Researcher: A lone tyrosine sits on a strand amid the loops and helices of this site on dihydrodipicolinate reductase from Roseobacteraceae.

The target sequence is: MPKTLFSTTLALMLLTTSALAQDFDRIDSEPEFRALALDKTLYLGDTQVTVHDKGAMTVVFKGKEITGTWQWEDGFFCRILKSYSTKADCQLWEYDGTDFRIARDKGNGQAFVYTVQPE

The starting nanobody is: QVQLVESGGGVVQPGRSLRLSCAASGFISGVLTEGWYRQAPGKQRELVASIYSKKGRLNYADSVKGRFTISRDNSKNTMYLQMNSLKPEDTAVYYCATLAIRDAKRAEYWGQGTQVTVSS

This is the structural model for those sequences.
């Protein structure tokens, strides 16, 4: 029955490819990152992320506020969420002129698109 | 200090067009984004359209795509918003803004706003 497996797999790949194929550009420097993202609440569904000055950040996840620290390191946003882990996650941050795409593990991990509006 | 000055707002009937202008009084170095924002009564300010300088990428709010066009005339140091097929929900104060990086710090420049009213 080759028809059903092939069609289903193709459709899923096309949907994920389209969602990740938006025209995003890497945020290359800390001054650029700060200018674009600092003190903005970013939304992914019910998750909110806000990056503050002086290496502070907050995440609202499943209705709970989580605090963390961050620093800009070699072109990546590296953060620790204290109540979740002592390990830093260094993330690739990209911008398309309105939204941010954030990929874990220096861009090798899972990527999500965050918006600056809650819709 | 550099000032941004909007013009071209007014009262128009639905379906009509307006063109907003944003003239800068001087040169702004290190521009990262420039664009138009609007604030309707009882609502938060929202992005309408922007130019992201890295690749000149144009961005539009979903509510205005296909109707509004942002552009820039560098010889006049002026940014424009062409607003076609205006709807009552486009009624707002429109602001132009420029975001720049100067001496590794964020610098924001905002106009005073121009009223756009769309009513029959």
């Amino acid at each position: 029955m080759p028809k059903t497996l092939f069609s289903t797999t193709l459709a899923l790949m096309l949907l994920t490819t389209s969602a990740l194929a938006q025209d995003f550009d890497r945020i290359d420097s800390e001054p650029e990152f700060r200018a674009l993202a600092l003190d903005k609440t970013l939304y992914l569904g019910d998750t909110q992320v806000t990056v503050h000055d002086k290496g502070a950040m907050t995440v609202v996840f499943k209705g709970k506020e989580i605090t963390g620290t961050w620093q800009w390191e070699d072109g990546f946003f590296c953060r620790i969420l204290k109540s979740y882990s002592t390990k830093a996650d260094c993330q690739l941050w990209e911008y398309d002129g309105t939204d941010f795409r954030i990929a874990r593990d220096k861009g090798n991990g899972q990527a999500f698109v965050y918006t600056v509006q809650p819709e | 200090q550099v000032q941004l000055v909007e013009s071209g707002g007014g009262v128009v009937q639905p379906g009509r067009s307006l063109r907003l202008s944003c003239a800068a009084s001087g040169f702004i170095s290190g521009v990262l984004t420039e664009g138009w924002y609007r604030q309707a009564p009882g609502k938060q300010r929202e992005l309408v359209a922007s130019i992201y300088s890295k690749k000149g990428r144009l961005n539009y709010a979903d509510s205005v795509k296909g109707r509004f066009t942002i552009s820039r005339d560098n010889s006049k140091n002026t940014m424009y918003l062409q607003m076609n097929s205006l709807k009552p929900e486009d009624t707002a104060v429109y602001y132009c803004a420029t975001l720049a990086i100067r001496d590794a710090k964020r610098a924001e420049y905002w106009g005073q706003g121009t009223q756009v009213t769309v009513s029959s």

Modeller: All structures and changes in binding here come from computation, not measurement. Numbering runs sequentially along each chain, without an antibody scheme, and substitutions are always in the binder.

Researcher: The starting design has no reliable pose, so its contacts are unknown. What do L99F and R106F in CDR3 do?

Modeller: Predicted affinity is lower. This candidate cannot be placed reliably either, so contacts offer no explanation.

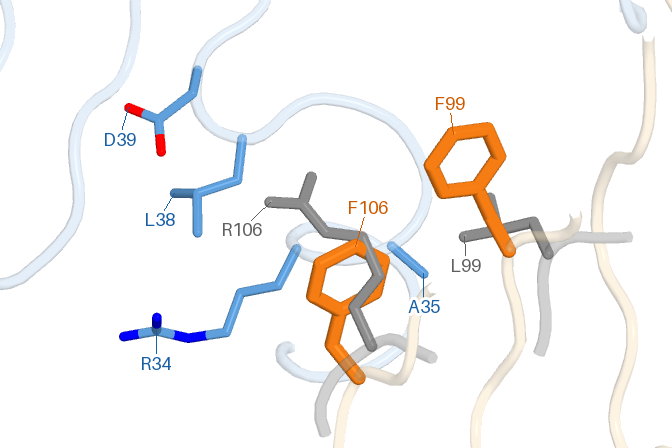
L99F and R106F near target R34, A35, L38 and D39, with old side chains gray, new ones orange and target residues blue. Each close-up shows one of several predicted models, with close polar atoms joined by dashes; a bond that most other predictions lack is treated as absent in the text.

Researcher: What about S50G with K55Y, in CDR2?

Modeller: It performs about the same in silico, and the start remains the current lead. Y55 rests against target D25 and G50 makes no lasting contact, with no evident net benefit.

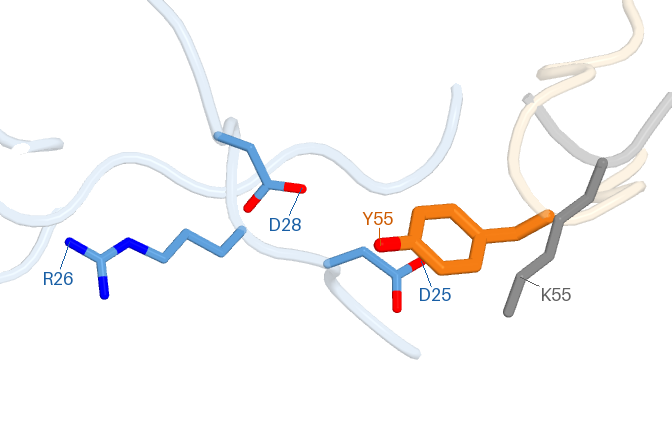
K55Y beside target D25, R26 and D28.

Researcher: And Y52R alone, also in CDR2?

Modeller: That underperforms in silico. The pose stays uncertain, leaving the reason open.

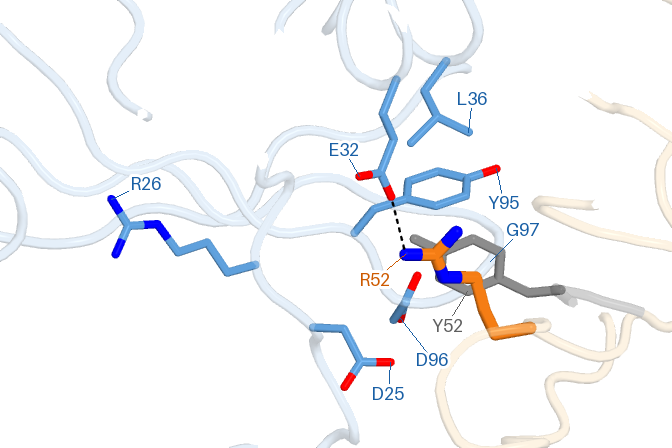
Y52R with target D25, E32, Y95 and D96.

Researcher: Suppose Y52R comes with A104G in CDR3.

Modeller: Predicted affinity is far higher, and this becomes the current lead. R52 forms salt bridges with target D25 and E32 and lies against Y95 and D96, while G104 grazes target P31. Since Y52R alone does worse, glycine makes the difference in this pairing. Its small size or flexibility may let arginine reach the acidic patch.

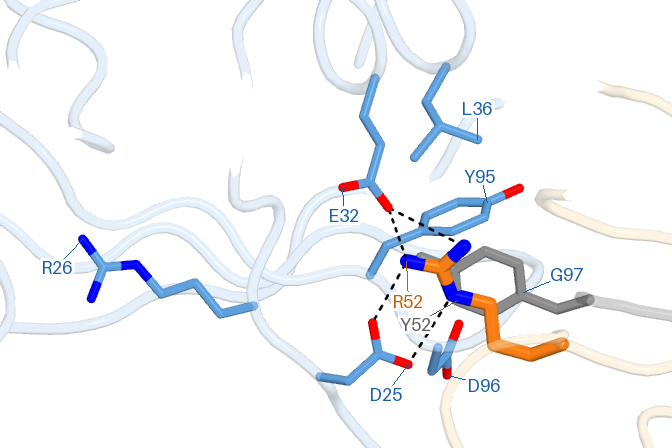
Y52R, from the paired substitution, among target D25, E32, Y95 and D96.

Researcher: In that lead, CDR2's N59 hydrogen-bonds to the backbone of target D96 and touches T98. How does N59Q fare?

Modeller: It underperforms by a wide margin in silico. Q59 keeps the backbone bond and adds another hydrogen bond to D96, but loses T98. The shorter amide may simply fit this loop better.

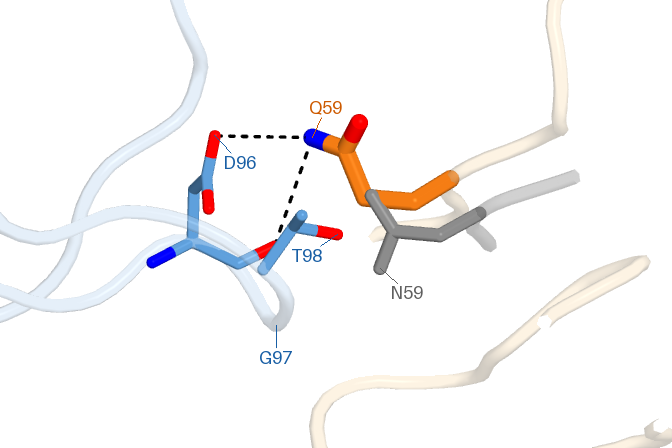
N59Q beside target D96, G97 and T98.

Researcher: R57 in CDR2 contacts target D23 and D96, with a salt bridge to D23. What happens with R57K?

Modeller: This candidate outperforms the current lead in silico and replaces it. K57 touches both aspartates, but its salt bridge goes to D96, and binder K55 gains packing against target F24. Lysine's smaller charged tip may let the loop settle more snugly.

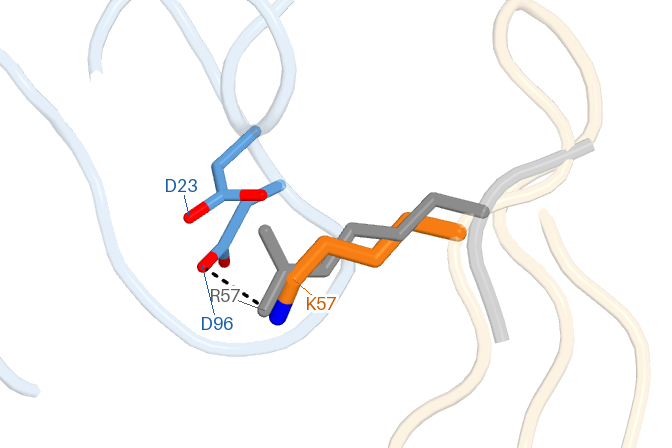
R57K with target D23 and D96.

Researcher: So we carry Y52R, R57K and A104G. G104 only brushes target P31; what does G104Y do?

Modeller: Predicted affinity falls steeply, and no dependable pose remains. CDR3 may lack room for a ring here, or need glycine's backbone freedom.

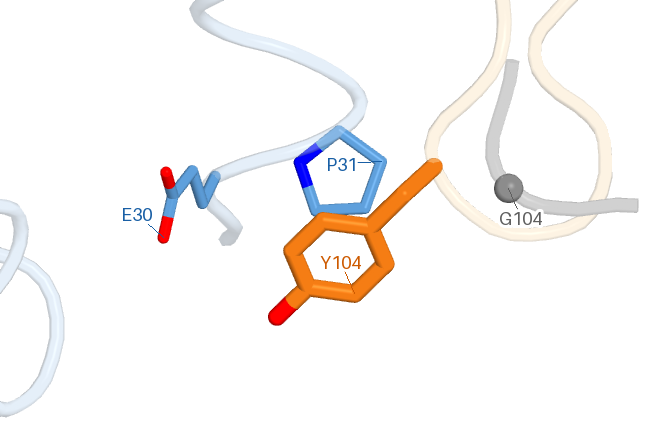
G104Y, overlaid on the lead's pose, near target E30 and P31.

Researcher: R52 bridges to target D25 and E32, and its CDR2 neighbour K54 to D28 and E32. What about R52D with K54R?

Modeller: The pair has much lower predicted affinity and no trustworthy placement. Aspartate at 52 would probably repel those acids, though the effect of K54R cannot be separated.

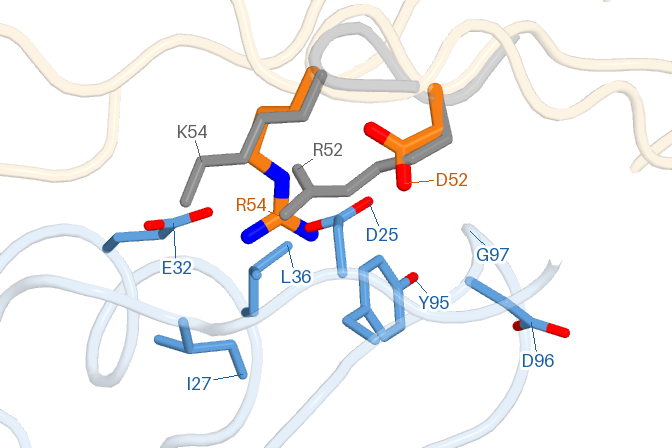
R52D and K54R, overlaid on the lead's pose, with target D25, E32, Y95 and D96.

Researcher: L32 in CDR1 sits against target E32 and L36, and R52 also lies along target Y95. How do L32Q and R52W do together?

Modeller: They underperform heavily in silico, with the pose unresolved. Tryptophan cannot form salt bridges and glutamine is more polar than leucine, so either could be responsible.

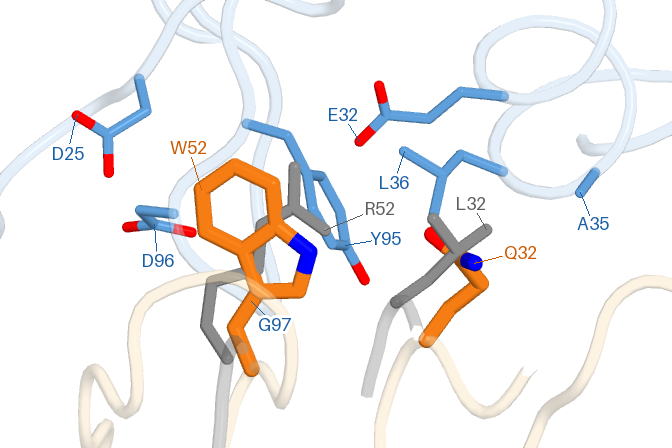
L32Q and R52W among target D25, E32, L36 and Y95.

Researcher: K55 hydrogen-bonds to the backbone of target F24 and leans on F24 and D25. What comes of K55H?

Modeller: Far lower predicted affinity. H55 retains only the D25 contact, perhaps because histidine is too short to reach that backbone and is mostly uncharged.

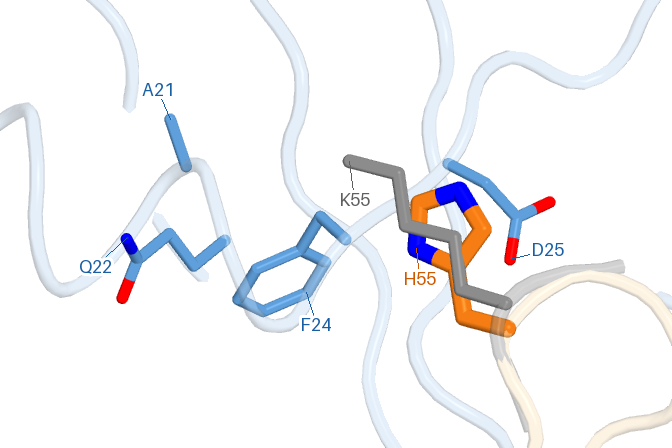
K55H near target A21, Q22, F24 and D25.

Researcher: And K55E, at that same contact with F24 and D25?

Modeller: It also underperforms sharply in silico, and its placement is uncertain. A carboxylate would likely be repelled by target D25, and could not donate a hydrogen bond to the backbone.

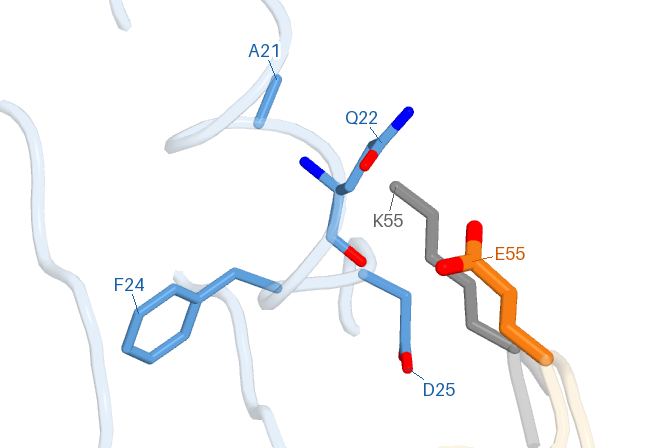
K55E, overlaid on the lead's pose, near target F24 and D25.

Researcher: T33 in CDR1 makes only glancing contact with target Y95. What does T33I give?

Modeller: A large drop in predicted affinity, without a reliable pose. So faint a contact does not explain it; threonine's size or hydroxyl may matter to the binder's own shape.

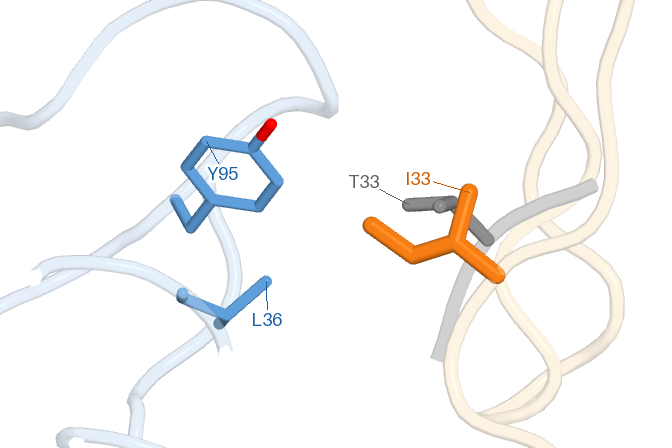
T33I beside target L36 and Y95.

Researcher: Consider L32H with K55R. The leucine touches target E32 and L36, and the lysine holds target F24 and D25.

Modeller: In silico, this falls far short of the current lead. H32 keeps its neighbours, hydrogen-bonds to target E32 and reaches Y95. R55 trades F24 for salt bridges to target D25 and D28 and a bond to the R26 backbone. The pose shifts, bringing binder Y37, Q44 and L47 to target G97, Q117 and D96, respectively, while R52 loses its packing against Y95, D96 and G97. The new contacts apparently do not repay what is lost, though neither substitution can be singled out.

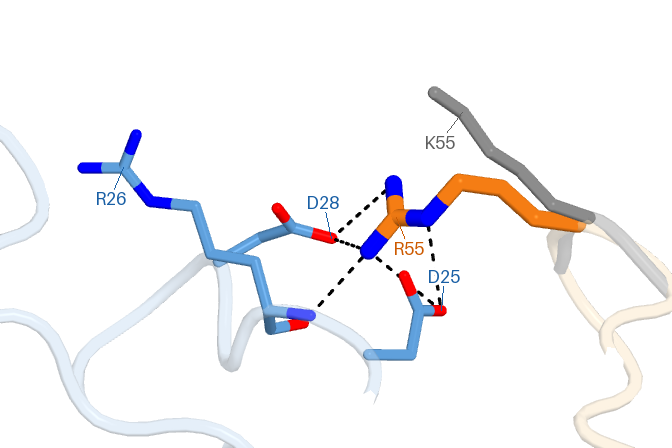
K55R with target D25, R26 and D28, the old binder overlaid on the new pose.

Researcher: K57 pairs with target D96, while L99 in CDR3 skims target A35 and L36. How about K57S with L99Q?

Modeller: Predicted affinity is much lower, and no clear pose emerges. Losing the salt bridge is a plausible cause, but a polar residue at 99 may contribute.

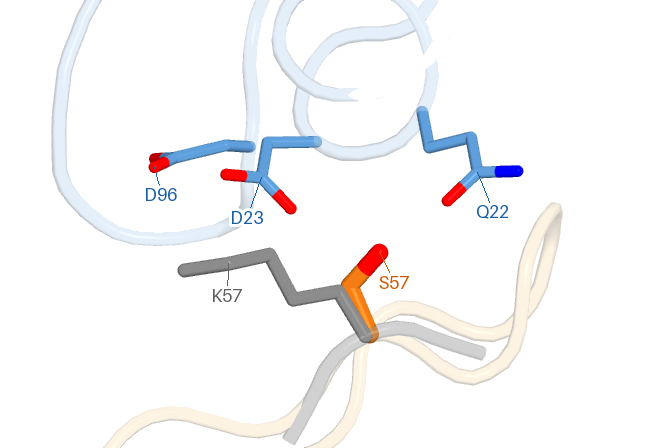
K57S, overlaid on the lead's pose, near target Q22, D23 and D96.

Researcher: What if K57R, at target D23 and D96, accompanies G104M, next to target P31?

Modeller: That candidate greatly underperforms in silico and cannot be placed with confidence. Arginine already ranks below lysine at 57, and methionine probably adds a penalty by replacing glycine.

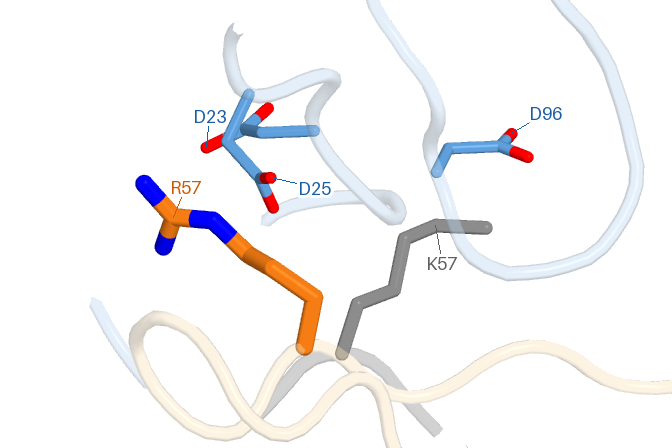
K57R with target D23, D25 and D96.

Researcher: T33 lightly touches target Y95, and N59 contacts target D96 and T98. What is the result of T33I plus N59H?

Modeller: Predicted affinity is far lower, with no settled pose. T33I does that alone, so this says little about histidine at 59.

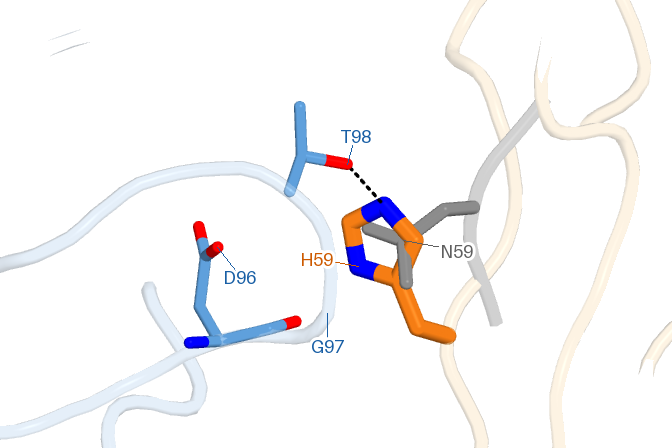
N59H near target D96, G97 and T98.

Researcher: And G104W, where glycine just reaches target P31?

Modeller: It underperforms strongly in silico, although W104 does pack against P31. Together with the alanine, tyrosine and methionine candidates, this suggests that smallness or flexibility matters more here than added contact.

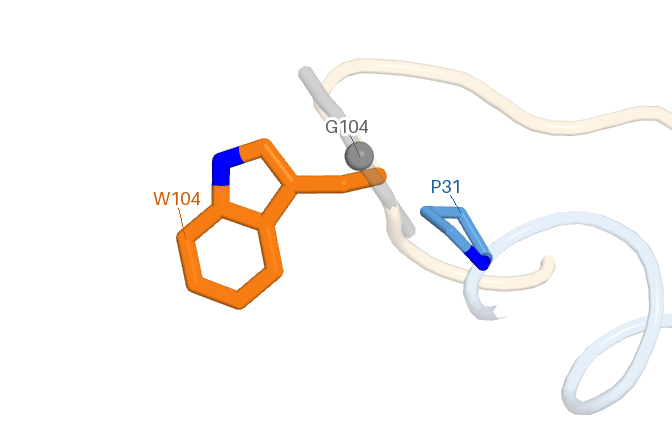
G104W beside target P31.

Researcher: Which candidate ranks highest overall?

Modeller: The one carrying Y52R, R57K and A104G. Its predicted affinity is far higher than the start's, and its interface is modelled with moderate confidence.

Its sequence is: QVQLVESGGGVVQPGRSLRLSCAASGFISGVLTEGWYRQAPGKQRELVASIRSKKGKLNYADSVKGRFTISRDNSKNTMYLQMNSLKPEDTAVYYCATLAIRDGKRAEYWGQGTQVTVSS

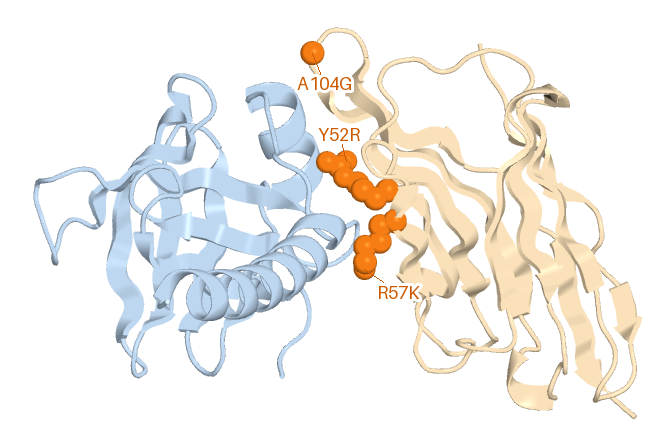
The whole final complex, with the target pale blue, the binder pale orange and the side chains that differ from the start as orange spheres.

Researcher: What does this target want from a binder?

Modeller: The predictions favor a positively charged CDR2 facing an acidic surface. R52 pairs with target D25 and E32, K54 with D28 and E32, and K57 with D96. Shape seems to matter alongside charge: lysine is preferred to arginine at 57, while K55 and the short amide of N59 bond to the target backbone at F24 and D96.

Around that core, the nonpolar L32 rests on target E32 and L36, I101 rests on target P31 and E32, and R106 bonds to the backbone of target A35 despite the like charge of K40 nearby. No candidate isolates their contributions.

The predictions also favor keeping glycine at 104 and threonine at 33, though both hardly contact the target. They argue against acidic substitutions at CDR2's charged contacts, bulk at 104, and extra contacts that come at the cost of R52's packing against target Y95 through G97.